Mutating an antibody against a Dinghuibacter T9SS protein

The surface this antibody covers is mostly beta strand, edged by loops, with hydrophobic side chains lying among charged ones. It belongs to a T9SS type A sorting domain-containing protein from Dinghuibacter, and the sequence may represent just one domain.

Target: MAPHRLYAQTSPLPNPDESEKVVKVYPVPAVTFVNFEFQKDYDKSNSLVIYNFIGKKVYETVSMPAKLTLNVSDYYRGLYIYQVRNKTGEIIDSGKFLVTK

Starting antibody Fv: VH: QVQLQQPGAELVKPGASVKLSCKASGYTFTDYWMHWVKQRPGHGLEWIGEINPNTGTKNYNEKIQKKATLTADKSSSTAFMQLSSLTSEDSAVYYCARLGLNPALDVWGAGTTVTVSS VL: DILLTQSPAILSVSPGERVSFSCRASQSEYNFLHWYQQRTNGSPRLLIKYDSILQSGIPSRFSGSGSGTDFTLSINSVESEDIANYYCQQLSVNFATFGSGTKLEIK

The predicted pose of the binder on its target:
């Protein structure tokens, strides 16, 4: 992610393209747990899918809580892809997280 | 069937800007990160950056002078890279590549050859 | 930051010989590498992902191994179509790094 500026600044200066991220994922890297926490636009019907290094779903839920804490202690170390979708299947957030040991 | 289509060549003058396109087909464009890679003649591959076409999140290679601005248009399934303030050092082939869900760059465009010439 | 060092810069072998490409990472934190082939005037293509997993459609003569900081791509019987540059790559959450490449030549 690009670094945040020293202080929050809104208009009147034009902003660069802003991210549509609605879920904060932490810590990065994760050792035992990773959290998926909605920052805005939470809906209980949102789903989460996580893919591992061979593209296999290793986690899936169709009703994630506003803050989901996932135990990743049994996950292989490496880079994972996550996708958050609304009830119509449209992606509302996605990204990457890293598991280390 | 999964394809990334790039124009073959762009001829530009020093100091100008150019906007390179990468049109995705055969898959859901917004499900996958898009990466951009530079290769100068006789050199290896140099990572420029990545964009998430769904969220607009961008990450750039901090080890090189920033020349690139990445954007994506969901409606046309097209990723763009604008290169600014061009010099002869920017003459290169520029590839787009899709990050698969088992994250590796599994699909590559054919590349756009940018020639900066007075 | 991970630096990927590939050596040697050029490998020259005869058809049918086994060849190995070396990639060394400066840190062992991420022990997963991808390997790409780029033929002359071609775009790169993915060969091996996550150290040792063969990408679909890649001939079985290609294999990958390694862990920690030392990684190897191997071709067990080199064919003329294998003339190319070979690159290792590491990916993380917000950056990626390519090795310098090794050129394979066939005599």
């Amino acid at each position: 992610m690009a670094p945040h500026r020293l202080y929050a600044q809104t208009s009147p200066l034009p902003n660069p393209d802003e991210s549509e991220k609605v879920v904060k994922v932490y810590p990065v890297p994760a050792v035992t747990f990773v959290n998926f926490e909605f920052q805005k636009d939470y809906d209980k019907s949102n789903s989460l899918v996580i893919y591992n290094f061979i593209g296999k779903k290793v986690y899936e839920t169709v009703s994630m809580p506003a803050k989901l804490t996932l135990n990743v202690s049994d996950y292989y170390r490496g880079l994972y892809i996550y996708q958050v979708r609304n009830k119509t299947g449209e992606i509302i957030d996605s990204g990457k997280f890293l598991v280390t040991k | 069937q999964v394809q990334l289509q790039q124009p073959g060549a762009e001829l530009v003058k020093p100091g100008a800007s150019v906007k390179l396109s990468c049109k995705a087909s055969g898959y859901t464009f917004t499900d996958y990160w898009m990466h951009w890679v530079k290769q100068r003649p006789g050199h290896g591959l140099e990572w420029i950056g990545e964009i998430n076409p769904n969220t607009g999140t961008k990450n750039y290679n901090e080890k090189i002078q920033k020349k690139a601005t990445l954007t994506a248009d969901k409606s046309s399934s097209t990723a763009f890279m604008q290169l600014s303030s061009l010099t002869s050092e920017d003459s290169a082939v520029y590839y787009c590549a899709r990050l698969g869900l088992n994250p590796a760059l599994d699909v590559w465009g054919a590349g756009t050859t940018v020639t900066v010439s007075s | 930051d991970i630096l990927l060092t590939q050596s040697p810069a050029i490998l020259s072998v005869s058809p049918g010989e086994r060849v190995s490409f070396s990639c060394r990472a400066s840190q062992s934190e991420y022990n997963f590498l991808h390997w790409y082939q780029q033929r002359t005037n071609g775009s790169p293509r993915l060969l091996i992902k996550y150290d040792s997993i063969l990408q679909s459609g890649i001939p079985s003569r290609f294999s990958g191994s390694g862990s920690g900081t030392d990684f190897t791509l191997s071709i067990n019987s080199v064919e003329s179509e294998d003339i190319a540059n070979y690159y290792c790559q590491q990916l993380s959450v917000n950056f990626a790094t390519f090795g310098s490449g090794t050129k394979l030549e066939i005599k």

All structures and binding outcomes here are predictions from modeled interfaces, with nothing measured. Residues are numbered sequentially along each chain, not by an antibody scheme. Each variant is built on, and compared with, the best design so far, called the baseline.

1. What does heavy-chain Glu50Gln + Leu101Val + Pro103Met do? The calculation strongly disfavors it and finds no reliable pose. In the baseline, Glu50 forms a salt bridge with target Lys96, while Leu101 and Pro103 rest against target Tyr51, Leu79 and Ile81. Removing the charge or reshaping that hydrophobic fit could each be responsible.

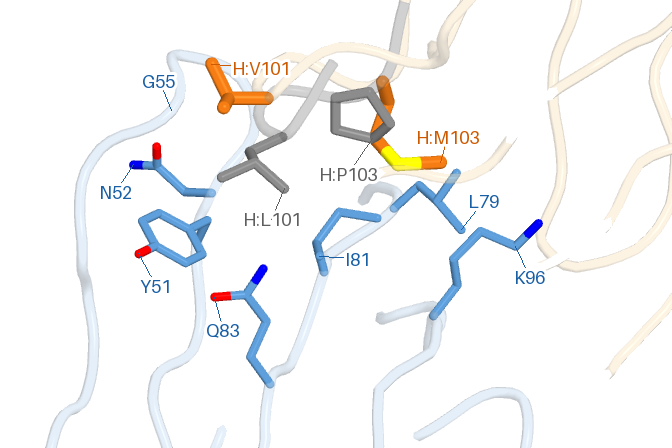
Heavy-chain Leu101Val + Pro103Met overlaid on the baseline pose near target Tyr51, Leu79 and Ile81, with old side chains gray, new ones orange and target residues blue. Each close-up shows one of several predicted models, with close polar atoms joined by dashes; a bond that most other predictions lack is treated as absent in the text.

2. How about heavy-chain Leu99Glu with light-chain Phe32Gln + Ser92Ala? This is heavily disfavored, and its placement is uncertain. Leu99 and Ser92 only graze the target, but Phe32 lies against target Arg77 and Gly78. Losing that flat ring may hurt, as may putting a charge near target Ile81.

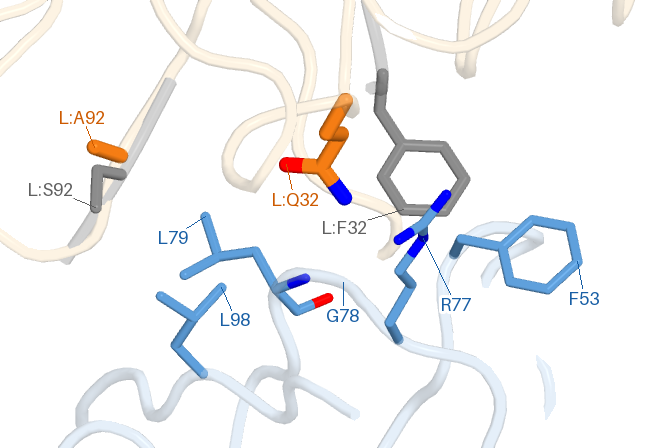
Light-chain Phe32Gln + Ser92Ala superimposed on the baseline pose, beside target Arg77, Gly78 and Leu79.

3. Where does heavy-chain Asp106Val with light-chain Tyr30Asp + Asn31Tyr land? Far below the baseline in the calculation, with no trustworthy pose. Asp106 has no stable target contact and Asn31 merely brushes target Arg77. Tyr30 covers target Leu98, a greasy partner that probably suits aspartate poorly.

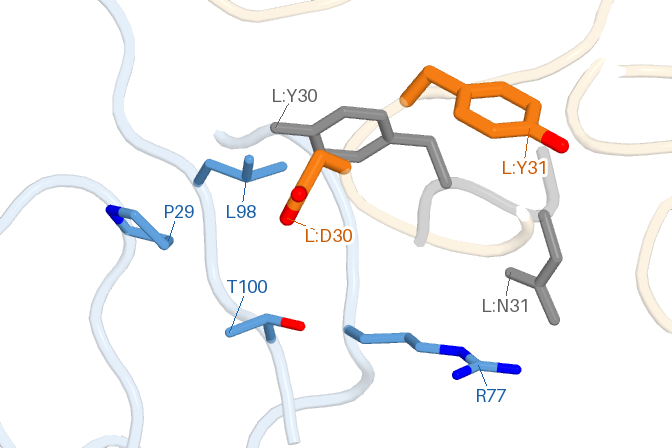
Light-chain Tyr30Asp + Asn31Tyr overlaid on the baseline pose, near target Arg77 and Leu98.

4. What follows from heavy-chain Glu50His with light-chain Phe32Arg + Tyr50Trp? The calculation disfavors it sharply and cannot settle on a pose. The acid that pairs with target Lys96 is gone, and arginine could repel target Arg77. Tryptophan also lacks the hydroxyl of light-chain Tyr50, which meets target Phe53 and hydrogen-bonds to the target Leu79 backbone.

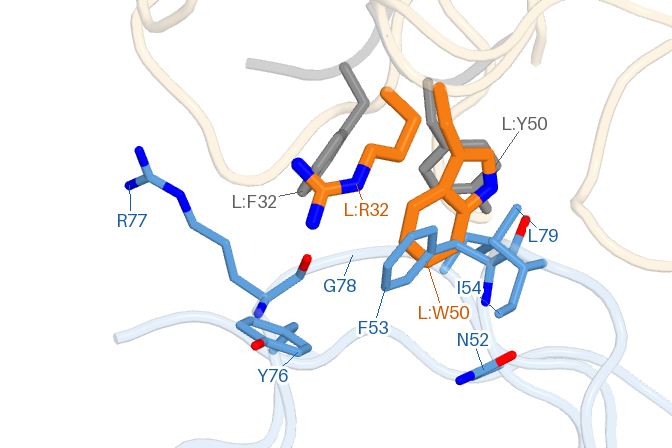
Light-chain Phe32Arg + Tyr50Trp placed on the baseline pose, with target Phe53, Arg77 and Leu79.

5. How does heavy-chain Asn54Tyr + Lys58Asn with light-chain Val93Gln fare? It is disfavored. Tyr54 touches target Ile91 and Ile92 but gives up asparagine's hydrogen bond to the Ile91 backbone, and position 58 loses a faint contact with target Asp17. Gln93 keeps its backbone bond to target Lys96 while trading target Phe97 for Val28. The new contacts apparently fail to repay the old.

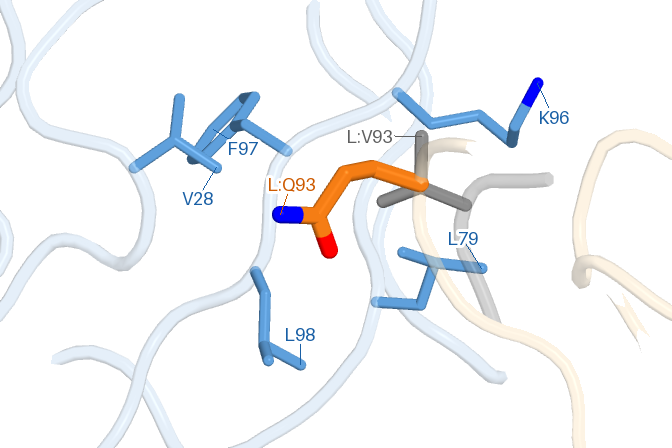
Light-chain Val93Gln among target Val28, Lys96 and Phe97.

6. What happens with heavy-chain Leu101Gly + Pro103Asp and light-chain Phe32Val? The variant is disfavored by a wide margin, and no dependable complex emerges. Glycine removes the side chain covering target Tyr51 and Ile81, aspartate brings charge toward target Leu79, and valine replaces the ring over target Gly78. Together they probably strip away too much nonpolar contact.

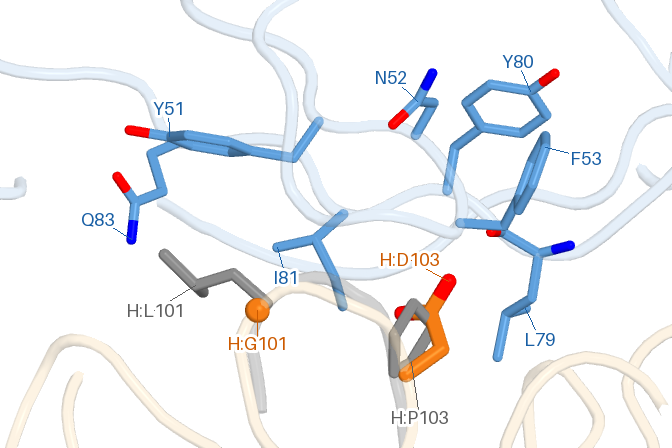
Heavy-chain Leu101Gly + Pro103Asp superimposed on the baseline pose, facing target Tyr51, Leu79 and Ile81.

7. And heavy-chain Trp33Phe + Lys58Thr with light-chain Leu91Ile? The calculation favors it, and it becomes the baseline. Phe33 covers target Gly95 and Lys96 as tryptophan did, Thr58 drops the faint contact with target Asp17, and Ile91 of the light chain eases away from target Leu79. These local changes do not explain the gain. The pose shifts, so the antibody may simply sit better overall.

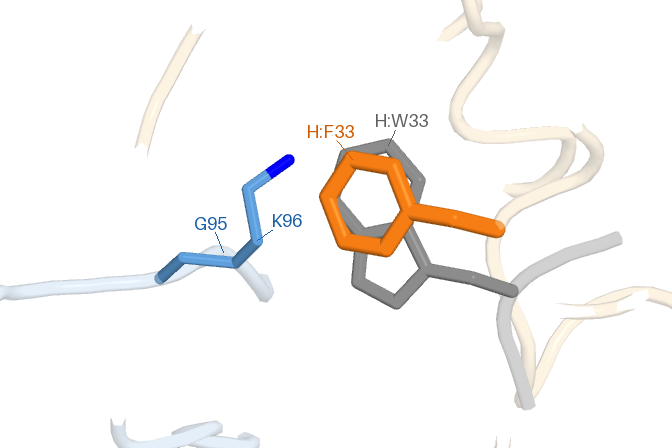
Heavy-chain Trp33Phe against target Gly95 and Lys96.

8. What comes of light-chain Ser28Asp + Asn31Gly + Phe32Tyr? This is favored by the calculation and is carried forward as the baseline. Asp28 replaces a backbone hydrogen bond to target Arg77 with a salt bridge. Tyr32 keeps the ring against Arg77, bonds to its backbone, and adds target Phe53 and Gly78. These gains plausibly outweigh the loss of Asn31's bonds to target Arg77 and Leu79, and of light-chain Ile53's contact with target Ile54.

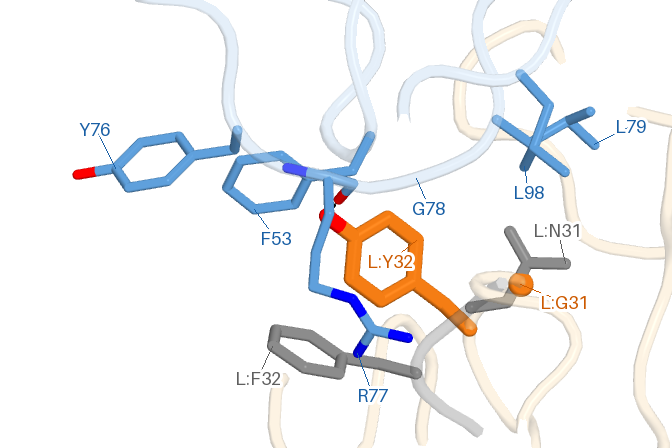
Light-chain Phe32Tyr + Asn31Gly near target Phe53, Arg77 and Gly78.

9. What about heavy-chain Asp31Asn + Thr57Ser with light-chain Tyr30Ser? The calculation disfavors this set. Asn31 loses the salt bridge to target Arg85, while position 57 stays peripheral. Ser30 makes a backbone bond to target Arg77 but gives up tyrosine's spread across target Arg77, Leu98 and Thr100. The pose moves and light-chain Tyr32 loses its bond to Arg77, so several losses may contribute.

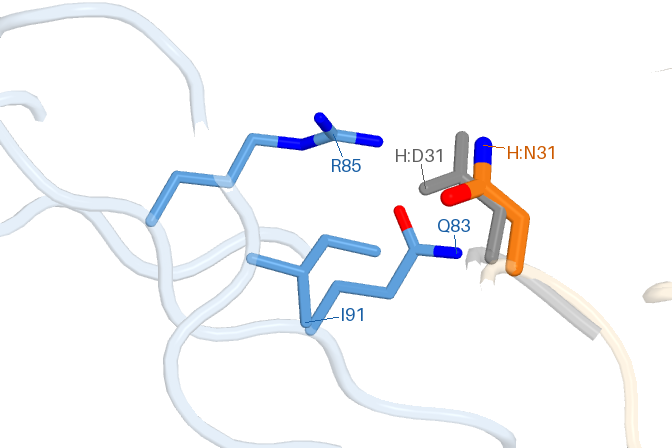
Heavy-chain Asp31Asn beside target Gln83, Arg85 and Ile91.

10. How does heavy-chain Asp31Trp + Phe33Ile with light-chain Tyr50Ala compare? It comes out disfavored. Trp31 leans on target Arg85 and Ile91, without the salt bridge or the backbone bond to target Gln83. Ile33 keeps target Lys96 but loses Gly95, and Ala50 still reaches target Phe53. Bulk at position 31 seems a poor substitute for charge, though it is not tested alone.

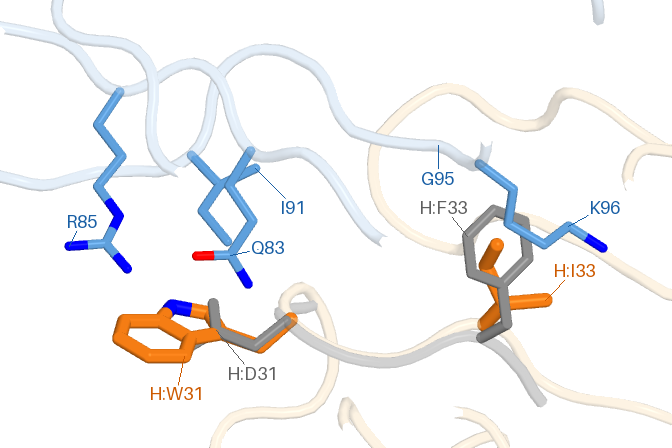
Heavy-chain Asp31Trp + Phe33Ile with target Arg85, Ile91, Gly95 and Lys96.

11. What is the effect of heavy-chain Asn52Gly + Asn54His + Gly56Tyr? The baseline is favored over it. His54 adds target Ile92 to its contact with Ile91, and Tyr56 reaches target Asp17. Gly52, however, cannot make asparagine's hydrogen bonds to the side chain and backbone of target Ser94, a likely cost. Heavy-chain Phe33 also slips off target Lys96.

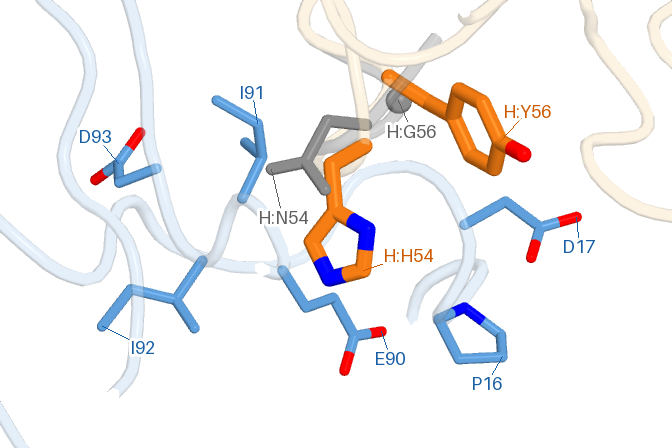
Heavy-chain Asn54His + Gly56Tyr near target Asp17, Ile91 and Ile92.

12. Where does light-chain Asp28Ser + Tyr30Asp + Tyr32Phe lead? To a strongly disfavored design with a shifted pose. The salt bridge to target Arg77 disappears, Asp30 retains only target Leu98, and Phe32 only target Gly78. All these positions let go of Arg77 together, which probably explains the size of the drop.

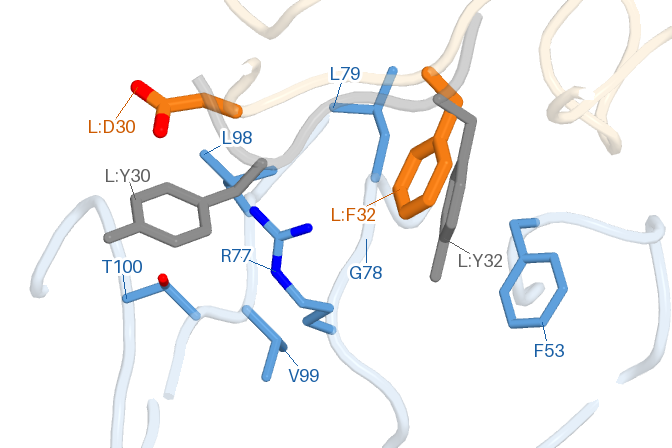
Light-chain Tyr30Asp + Tyr32Phe around target Arg77, Gly78 and Leu98.

13. What does the calculation make of heavy-chain Thr55Ala + Leu101Phe with light-chain Tyr30Leu? It disfavors the combination. Phe101 keeps target Tyr51 and Ile81 and adds Gln83, but Ala55 loses target Asp93. Leu30 holds target Leu98 while missing Arg77 and Thr100, suggesting that this position needs reach as well as hydrophobicity.

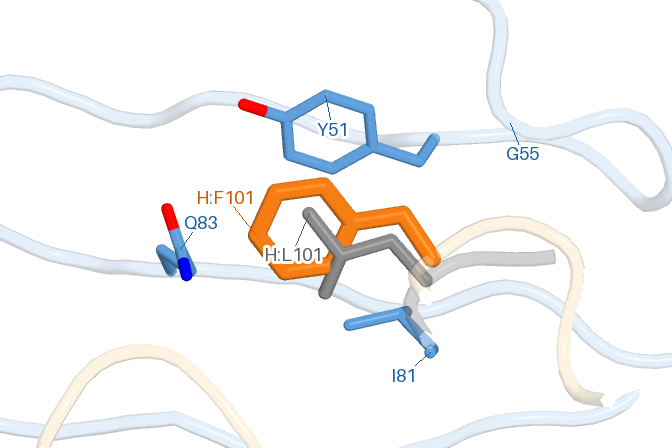
Heavy-chain Leu101Phe against target Tyr51, Ile81 and Gln83.

14. How about heavy-chain Phe33Asn + Glu50Ile with light-chain Tyr30Val? It is heavily disfavored, leaving no credible pose to inspect. Target Lys96 is deprived of both its aromatic neighbor and its acidic partner, and valine is probably too short to span target Arg77, Leu98 and Thr100 as tyrosine does.

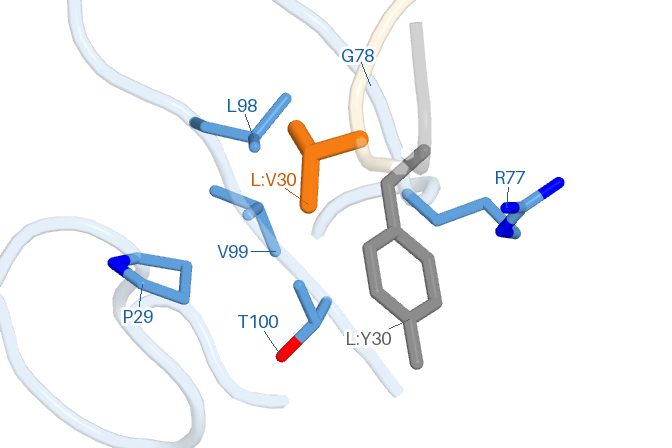
Light-chain Tyr30Val overlaid on the baseline pose, near target Arg77, Leu98 and Thr100.

15. What does light-chain Tyr30His + Tyr32Phe + Val93Ala give? A result the calculation strongly disfavors. His30 hydrogen-bonds to target Thr100 but leaves Arg77 and Leu98. Phe32 gains target Leu79 yet also leaves Arg77. Ala93 keeps the backbone bond to target Lys96 while losing valine's fit against target Val28, Lys96 and Phe97. Hydrogen bonds seem unable to offset so much lost packing.

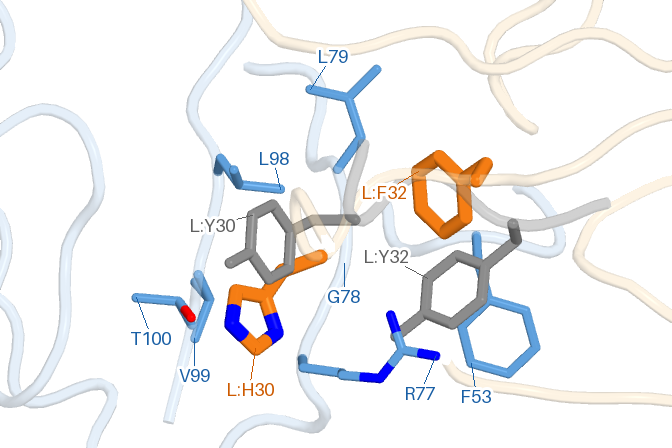
Light-chain Tyr30His + Tyr32Phe with target Arg77, Leu79, Leu98 and Thr100.

16. How does heavy-chain Pro103Tyr with light-chain Asp28Thr + Tyr32Phe turn out? It too is disfavored by a large margin. Tyr103 keeps target Leu79 and Ile81, exchanging Phe53 for Tyr80 and Lys96. Meanwhile, light-chain Thr28, Phe32 and even the unchanged Tyr30 lose target Arg77. That release may matter more than the new ring.

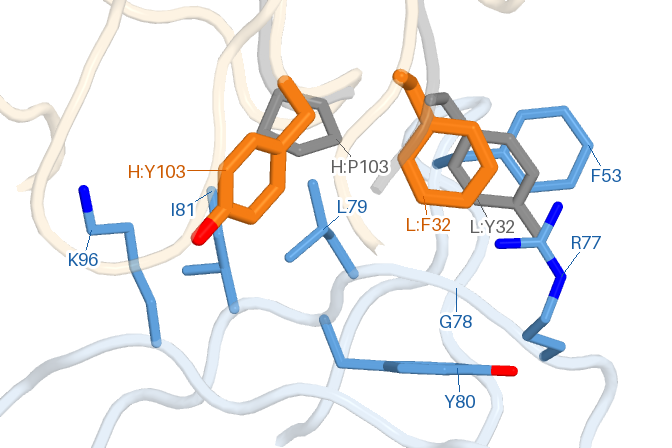
Heavy-chain Pro103Tyr and light-chain Tyr32Phe near target Phe53, Arg77, Leu79 and Ile81.

17. And heavy-chain Leu101Phe with light-chain Ser92Asp + Val93Ala? The calculation disfavors it severely. Phe101 meets the same target residues as leucine, Tyr51 and Ile81, and Asp92 only skims the surface, as serine did. Ala93 again sheds packing on target Val28, Lys96 and Phe97, the likeliest visible cost, although heavy-chain Thr55 also leaves target Asp93.

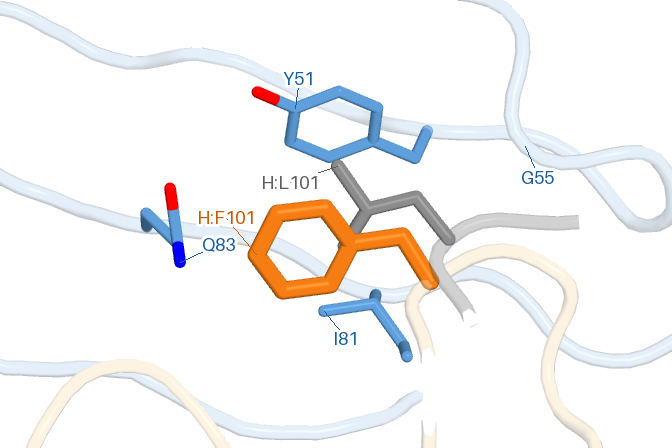
Heavy-chain Leu101Phe beside target Tyr51 and Ile81.

18. What happens with heavy-chain Asn54Asp + Thr58Asp and light-chain Tyr50Leu? The baseline is strongly favored over this variant. Asp54 still touches target Ile91 but puts a negative charge close to target Asp93. Asp58 loses a marginal contact with target Pro16, and Leu50 no longer holds target Phe53. Repulsion and lost packing probably add up.

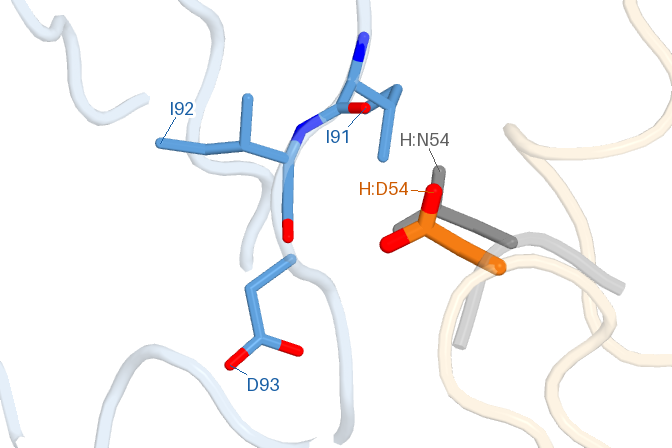
Heavy-chain Asn54Asp near target Ile91 and Asp93.

The best design overall is variant 8, carrying heavy-chain Trp33Phe + Lys58Thr and light-chain Ser28Asp + Asn31Gly + Phe32Tyr + Leu91Ile. The calculation favors it greatly over the start and models its interface with confidence.

Final antibody Fv: VH: QVQLQQPGAELVKPGASVKLSCKASGYTFTDYFMHWVKQRPGHGLEWIGEINPNTGTTNYNEKIQKKATLTADKSSSTAFMQLSSLTSEDSAVYYCARLGLNPALDVWGAGTTVTVSS VL: DILLTQSPAILSVSPGERVSFSCRASQDEYGYLHWYQQRTNGSPRLLIKYDSILQSGIPSRFSGSGSGTDFTLSINSVESEDIANYYCQQISVNFATFGSGTKLEIK

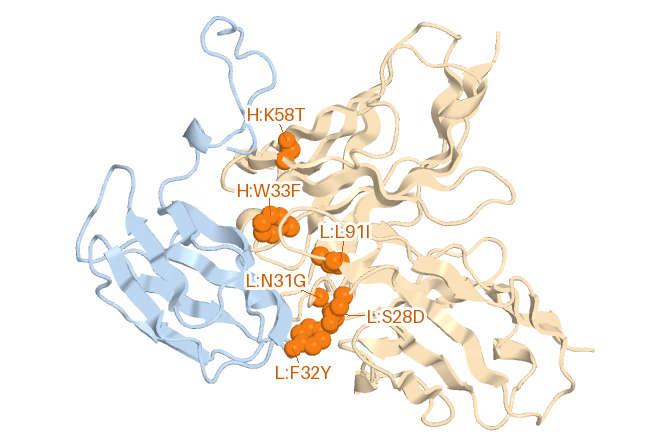
The final complex, with the target pale blue, the antibody pale orange and side chains that differ from the start as orange spheres.

So what does this target want? Because mutations always come in groups, individual preferences remain inferences. The predictions favor acids facing its basic residues: heavy-chain Asp31 at target Arg85, heavy-chain Glu50 at target Lys96 and light-chain Asp28 at target Arg77. They also favor tyrosines at light-chain 30 and 32 around that Arg77, and an aromatic ring at heavy-chain 33 over target Gly95 and Lys96.

On the hydrophobic surface, the favored design keeps heavy-chain Leu101 and Pro103 over target Tyr51, Leu79 and Ile81, light-chain Tyr50 at target Phe53, and light-chain Val93 against target Val28 and Phe97. Heavy-chain Asn52 supplies polar contact with target Ser94.

The predictions argue against removing those acids, shrinking light-chain Tyr30 or Val93, dropping the hydroxyl from light-chain Tyr32, and placing charge against the hydrophobic patch or another acid beside target Asp93.